The surface covered by the binder ran across one face of a target helix, over a neighbouring strand and into the adjoining loops. It mixed charged and polar side chains with a leucine and two prolines. The target was an ABC-type transport auxiliary lipoprotein component domain-containing protein from unclassified Candidatus Omnitrophota.

Target sequence: MCCLLSGCGYTTRPGLASYLRTVHVKPFVNTIDLTQLTTATNRFPIYRHGMETEVTKAVLNRFQFTGLLRPAGAEKADCRLEGELVQFRRDALRYDADQQVEEWRLSVVVNVRFYDLHVTSETPAWEEGSLTGDTTYFERGSKAESESTALDRAIQDLARRIVERVVENW

The starting binder, a helical miniprotein of 72 residues: DDERELERRIRRELRGVRNYEEFKREFKEFLKRRARNPNPRMYWFWVKDSEEYLEVFAKYFYEEFMRYYRRR

Computed backbone of the complex, before any changes:
């Protein structure tokens, strides 16, 4: 089938069917467990208060920006997207000559589930675990930036990947 | 950046509120006024019509609002 190989402009894949016009994005929930950490790991996840709400906001804005699915309330939507924040990490990428971190990677990880509400509201049409948005940033120098600024960029990257997964033939 | 402008507008127009319940009421009224001429590229107009979103986003903006004014 040339459609499977050519990547032509129509598909019948799990993902965006042509009759889907609106999406309800349920507010993301935080499932990072801050109470299970021990003293050795009490530099605990860099969880900023409200980060799951930032993810929700970014996903809503991205749907509106792309225009393929319009955000809608739960009662009227053609489909529903649910998810939870499961991990936030900061990893050293590069060290300088003094063994100090020079560059970091931030990663924001979610699980997502997508429901085609014309089919059923009980079972997702698909789900994706460990979907990750990330970015890098410098600790020092002329290009240094705050972790908070970098986090915003990682969340935008995550929202892009979430919306792409929803609207693209996977 | 429409979102940053909205946040500045919220801070300016709601600066006199004294508690969360007042903030939530004023935030909902603020969104209703903006919805009379909506920007369809913004999520804001759906927030006014959904109690689920209103609860989440009113709390989010209130916490940013309090953080901003406590630092002053």
């Amino acid at each position: 089938m040339c459609c499977l190989l050519s990547g032509c402009g129509y598909t019948t894949r799990p993902g965006l069917a042509s009759y889907l016009r609106t999406v309800h994005v349920k507010p993301f929930v935080n499932t990072i467990d801050l109470t299970q950490l021990t003293t050795a790991t009490n530099r605990f996840p860099i969880y900023r208060h409200g980060m799951e709400t930032e993810v929700t906001k970014a996903v809503l804005n991205r749907f509106q920006f792309t225009g393929l699915l319009r955000p809608a309330g739960a009662e009227k939507a053609d489909c529903r997207l649910e998810g939870e924040l499961v991990q936030f990490r900061r990893d050293a990428l590069r060290y300088d000559a003094d063994q100090q971190v020079e560059e970091w990677r931030l990663s924001v990880v979610v699980n997502v589930r997508f429901y085609d509400l014309h089919v059923t509201s009980e079972t997702p049409a698909w789900e994706e675990g460990s979907l990750t948005g990330d970015t890098t940033y410098f600790e020092r120098g002329s290009k240094a930036e705050s972790e908070s600024t970098a986090l915003d960029r990682a969340i935008q990257d995550l929202a892009r990947r979430i919306v792409e997964r929803v609207v693209e033939n996977w | 950046d429409d979102e940053r402008e909205l946040e500045r507008r919220i801070r300016r127009e709601l600066r006199g509120v004294r508690n969360y319940e007042e903030f939530k009421r004023e935030f909902k009224e603020f969104l209703k006024r903006r919805a009379r001429n909506p920007n369809p590229r913004m999520y804001w107009f759906w927030v006014k019509d959904s109690e689920e979103y209103l609860e989440v986003f009113a709390k989010y903006f209130y916490e940013e609002f309090m953080r901003y004014y406590r630092r002053r």

Every structure and outcome here was computed, and no affinity measurement backs these predictions. Each mutant was made from, and compared with, the best design so far, called the reference. Changes always refer to the binder.

## Mutant 1

R41Y replaced a helix 3 arginine that grazed target Gln64. E52V removed a helix 4 glutamate that hydrogen-bonded to target His24, paired with Lys26 and rested on Pro27. Predicted affinity fell sharply, and no reliable binding mode emerged. Valine can make neither polar contact, though either change could have been responsible.

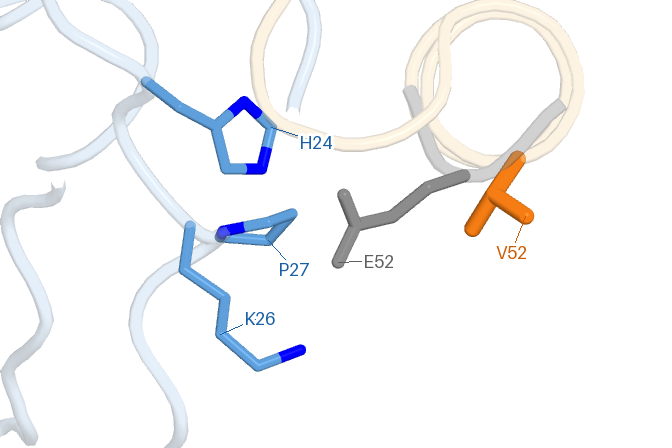
E52V beside target His24, Lys26 and Pro27, with the old side chain gray, the new one orange and target residues blue. In every panel, a dashed line is a polar contact in that particular model; some don't hold up in repeat predictions, and the text doesn't count them.

## Mutant 2

Y53Q and F57K replaced two aromatics on helix 4. Tyr53 lay against target His24, Val25, Pro27 and Leu60 and hydrogen-bonded to the Val25 backbone, while Phe57 covered target Thr53, Lys57 and Leu60. The pair was predicted to be severely damaging. The binder found no dependable position, probably because two flexible polar chains replaced much of its packing surface.

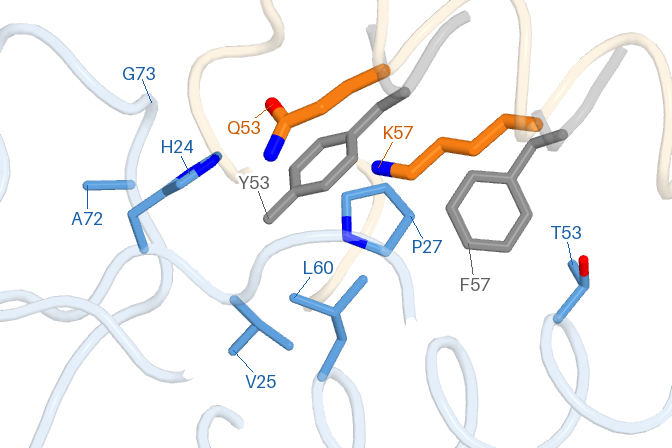
Y53Q and F57K near target Val25, Pro27, Thr53 and Leu60.

## Mutant 3

E3D shortened a helix 1 glutamate that contacted target Lys57 and Asn61. W46Y replaced a helix 3 tryptophan lying against target Gln64 and Pro71. Predicted binding was improved, making this the reference. Asp3 kept the Lys57 salt bridge but lost the Asn61 hydrogen bond. Tyr46 stayed on Pro71 and hydrogen-bonded to Gln64, a possible source of the gain.

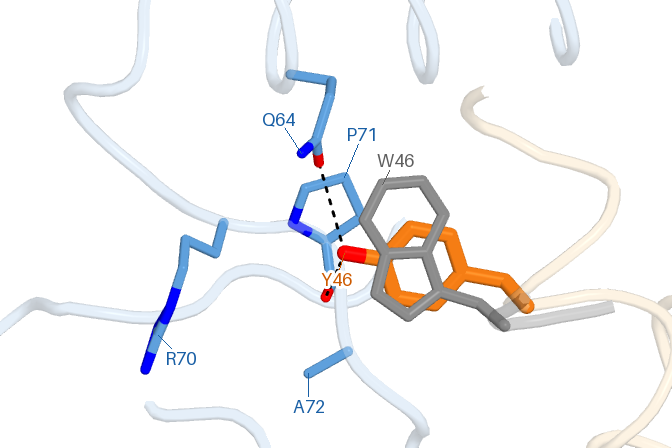
W46Y with target Gln64 and Pro71.

## Mutant 4

M42I and Y43F altered helix 3 residues touching target Asn61 and Lys57, respectively. F57R replaced the ring against target Thr53 and Lys57. Together they were expected to hurt badly, and docking became uncertain. A positive charge beside the target's lysine was a plausible cause, as in mutant 2.

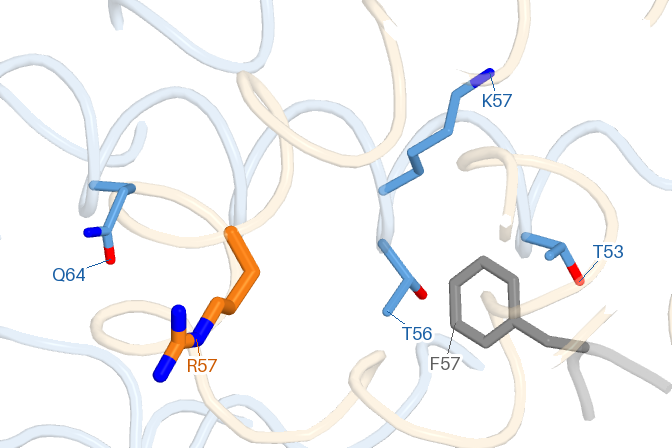
F57R near target Thr53 and Lys57.

## Mutant 5

V56R replaced a helix 4 valine nestled against target Pro27 and Thr53, and E63L a glutamate that brushed target His49. Predicted binding was greatly reduced, with no convincing complex. A long, charged arginine may have suited the valine's niche poorly.

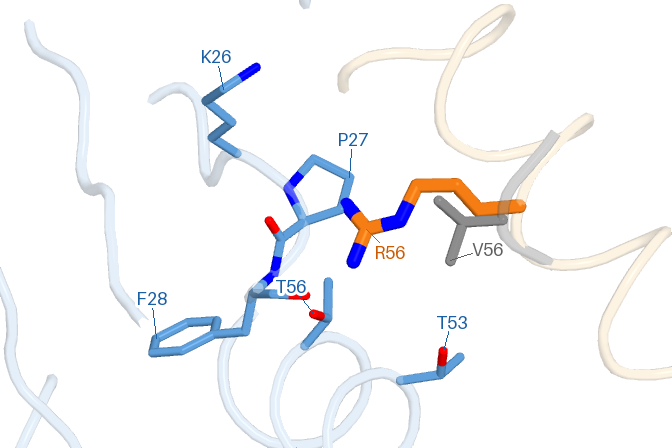
V56R near target Pro27, Thr53 and Thr56.

## Mutant 6

Y53L removed the tyrosine bonded to the target's Val25 backbone, and A58G altered a helix 4 residue with no lasting target contact. This was predicted to be very harmful, leaving the binder's placement unresolved. Leucine cannot form that hydrogen bond, and glycine may also have loosened the helix.

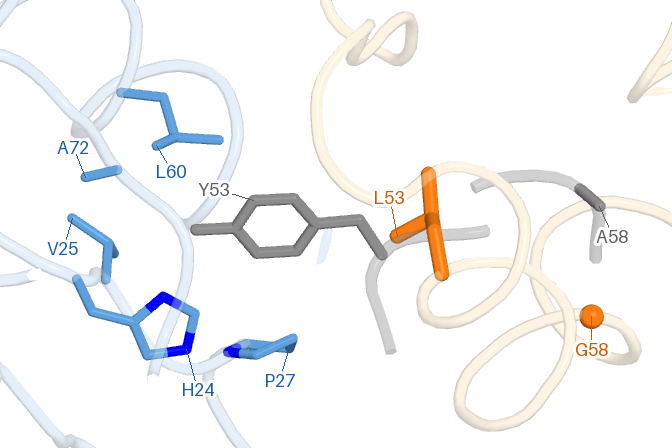
Y53L and A58G, with target His24, Val25, Pro27 and Leu60.

## Mutant 7

Y43W enlarged a ring lying on target Lys57, Y53N replaced the tyrosine at the target strand, and E63S shortened the glutamate near target His49. Predicted binding was essentially unchanged, and the reference stayed.

Asn53 kept the hydrogen bond to the target's Val25 backbone, Trp43 reached target Leu60, and Ser63 bonded to His49. Binder Tyr46 and Glu52 lost their hydrogen bonds, while the binder's backbone gained bonds to target Gln64. A ring at position 53 was thus dispensable here, perhaps because the backbone bond survived and Trp43 supplied packing.

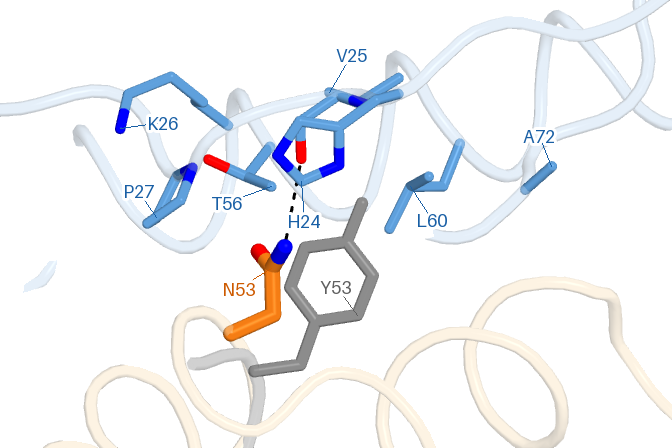
Y53N with target Val25, Pro27 and Leu60.

## Mutant 8

F57H changed the ring against target Thr53 and Lys57, and E63M the glutamate at the edge of target His49. Predicted affinity dropped steeply, and no trustworthy arrangement appeared. Histidine, smaller and more polar, may have covered the target helix less well.

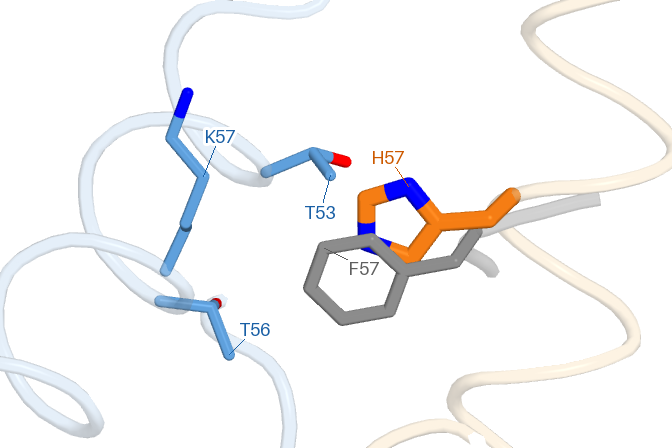
F57H near target Thr53, Thr56 and Lys57.

## Mutant 9

Y53Q again replaced the tyrosine at the target strand. Y60R removed a helix 4 tyrosine that lay on target Gly50, Thr53 and Glu54 and hydrogen-bonded to Glu54. The combination was expected to hurt greatly, and the binder did not settle. Arginine's potential attraction to Glu54 apparently could not offset losing both rings.

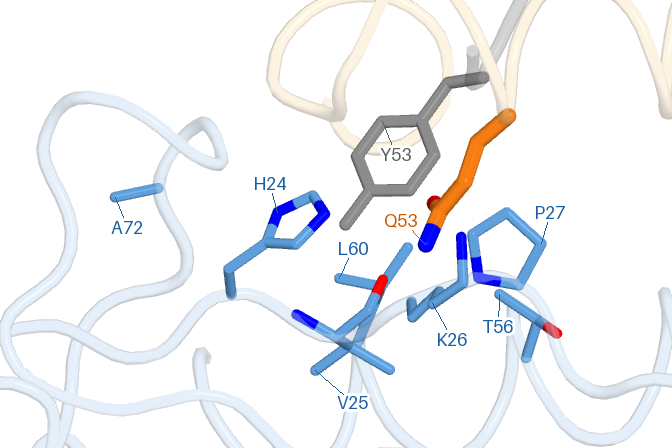
Y53Q near target His24, Val25 and Pro27.

## Mutant 10

Y46M replaced the tyrosine on target Gln64 and Pro71, and E52D shortened the glutamate at target His24, Lys26 and Pro27. F57Y added a hydroxyl to the ring on target Thr53 and Lys57. Predicted affinity rose, and all three changes entered the reference.

The binder shifted. Tyr57 lay against target Lys57 and Leu60 and hydrogen-bonded to Asn61. Binder Tyr53 left target Pro27, reached Pro71, and gained bonds to His24 and the Ala72 backbone. Met46 and Asp52 kept only their proline contacts, so the new tyrosine bonds seemed the likelier benefit.

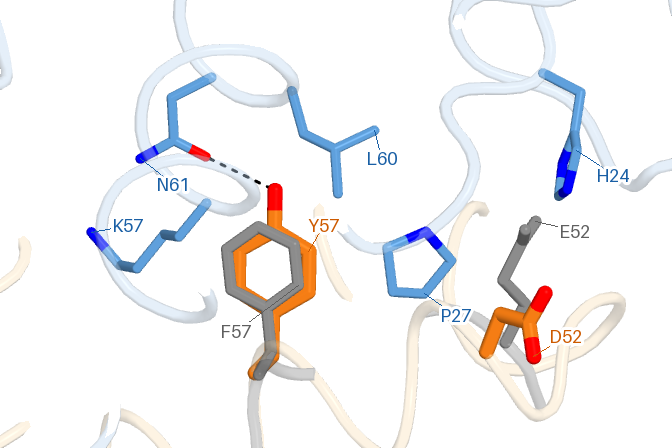
F57Y and E52D with target His24, Pro27, Lys57, Leu60 and Asn61.

## Mutant 11

V56A trimmed the valine touching target Pro27, Thr56 and Lys57, and Y57F removed the hydroxyl bonded to target Asn61. Predicted binding was reduced. The binder moved again: Ala56 touched only Pro27, Phe57 returned to target Thr53, and binder Tyr53 lost its newly gained contacts. The hydroxyl may have held the preferred position, although the smaller alanine could also have contributed.

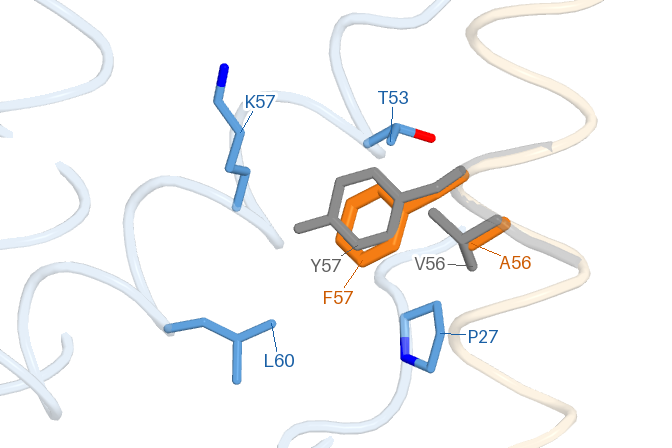
V56A and Y57F with target Pro27, Thr53, Lys57 and Leu60.

## Mutant 12

M46Y and D52E restored earlier residues at target Pro71 and Pro27. Y53L removed the tyrosine now bonded to target His24 and the Val25 and Ala72 backbones. The set was predicted to be highly damaging, with no credible docking. Because the restored residues had served in a previous reference, leucine was the main suspect.

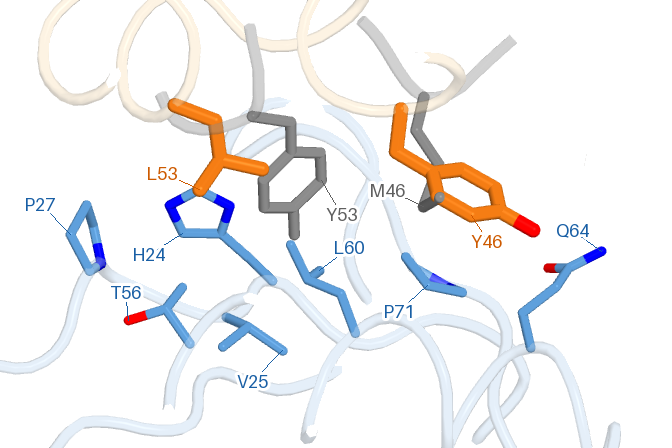
Y53L and M46Y near target Val25, Leu60, Gln64 and Pro71.

## Mutant 13

Y53L, at the target strand, was paired with V56A, beside target Pro27. Predicted affinity plunged, and the binding mode became uncertain. Ala56 had still allowed docking in mutant 11, again suggesting that leucine could not replace the tyrosine's hydrogen bonds.

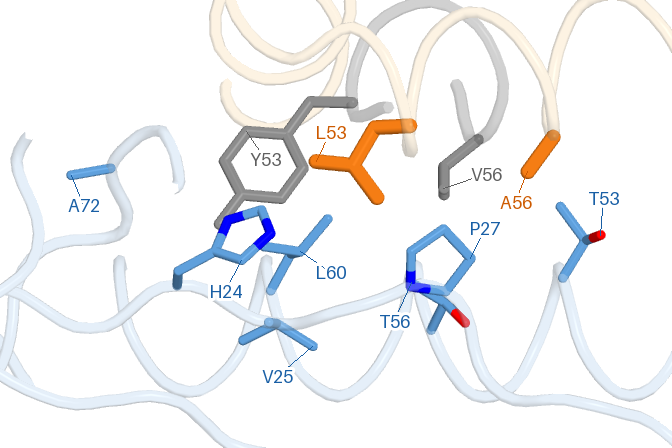
Y53L and V56A near target Val25, Pro27 and Leu60.

## Mutant 14

V56L enlarged the valine on target Pro27, Thr56 and Lys57, while Y60D replaced the ring against target Glu54 and Lys57. Predicted binding was much reduced, without a well-defined complex. Leucine may have crowded its niche, and aspartate may have been repelled by Glu54.

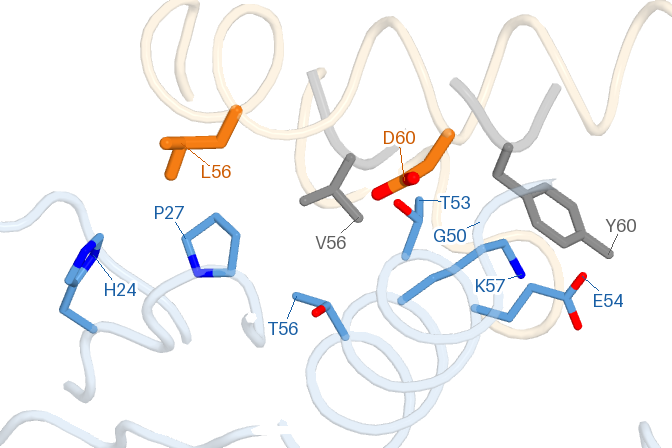
V56L and Y60D near target Pro27, Glu54 and Lys57.

## Mutant 15

Y53V replaced the tyrosine spanning the target strand and Ala72 loop, and E63T the glutamate skimming target His49. These were predicted to be very harmful. Val53 touched only Ala72, Thr63 made no steady contact, and binder Met42, Met46 and Asp52 lost packing. Valine was probably too short and nonpolar to secure this region.

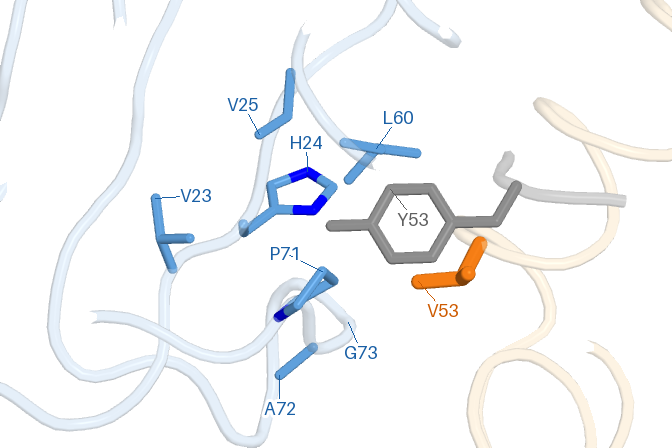
Y53V with target Val25, Leu60 and Ala72.

## Mutant 16

D52V replaced the aspartate on target Pro27, and Y60E the tyrosine on target Glu54 and Lys57. Predicted affinity fell a long way, with no reliable placement. Both changes echoed earlier losses, valine at 52 and an acid facing Glu54, so neither could be singled out.

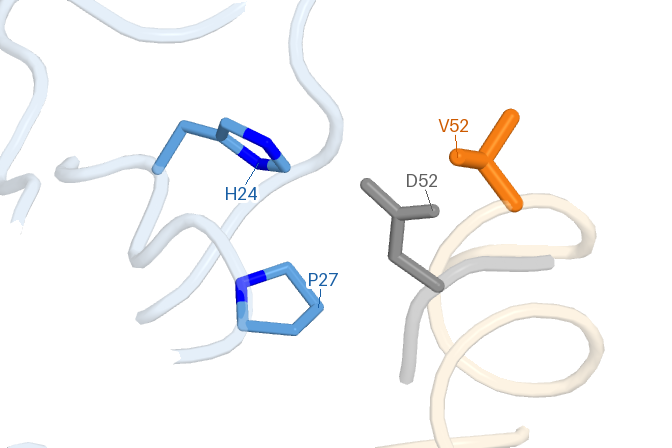
D52V near target His24 and Pro27.

## Mutant 17

S50N changed a loop serine that grazed target Gly73, and D52E lengthened the aspartate on target Pro27. The pair was predicted to be advantageous and became the reference. Glu52 regained its bond to target His24 as binder Tyr53 lost its own, and binder Met46 and Val56 both reached target Leu60. Asn50 only brushed target Ala72 and Gly73. Glutamate's reach and the added packing may explain the gain.

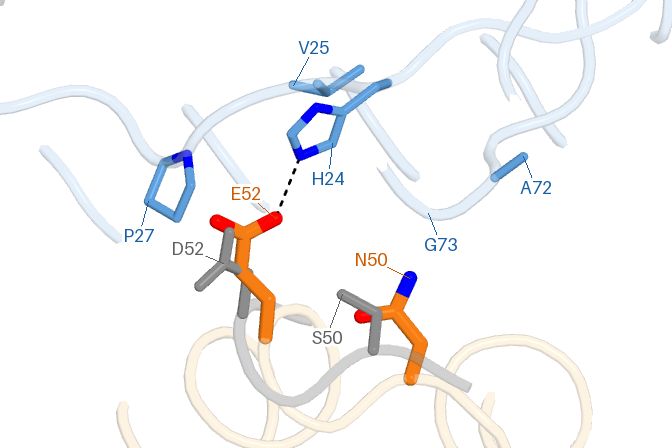
D52E and S50N with target His24, Pro27, Ala72 and Gly73.

## What the target wants

Mutant 17 was the best design overall, with a confidently modelled interface and predicted binding far better than the start. It carried E3D, W46M, S50N and F57Y.

Final sequence: DDDRELERRIRRELRGVRNYEEFKREFKEFLKRRARNPNPRMYWFMVKDNEEYLEVYAKYFYEEFMRYYRRR

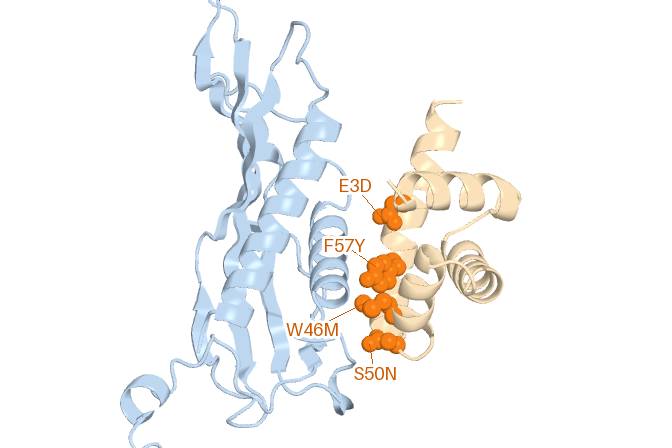
The final complex, with the target pale blue, the binder pale orange and side chains that differ from the start as orange spheres.

Changes always came in groups, so preferences at single positions remain inferences. The predictions favored an interface carried by helix 4. Binder position 53 did best with tyrosine, bonding to the target's Val25 and Ala72 backbones and covering Leu60. Asparagine was tolerated in one combination, but glutamine, leucine and valine always accompanied large losses. Position 57 favored tyrosine, lying along target Lys57 and bonding to Asn61, with phenylalanine a workable alternative.

Around these, the predictions favored a compact valine at binder position 56, tyrosine at 60 over target Glu54, and an acid at 52, where glutamate could reach target His24. Methionine at 46 covered target Leu60 and Pro71, and aspartate at 3 paired with target Lys57. The predictions argued against lysine, arginine or histidine at 57, a charge at 60, valine at 52, and a larger or smaller side chain at 56.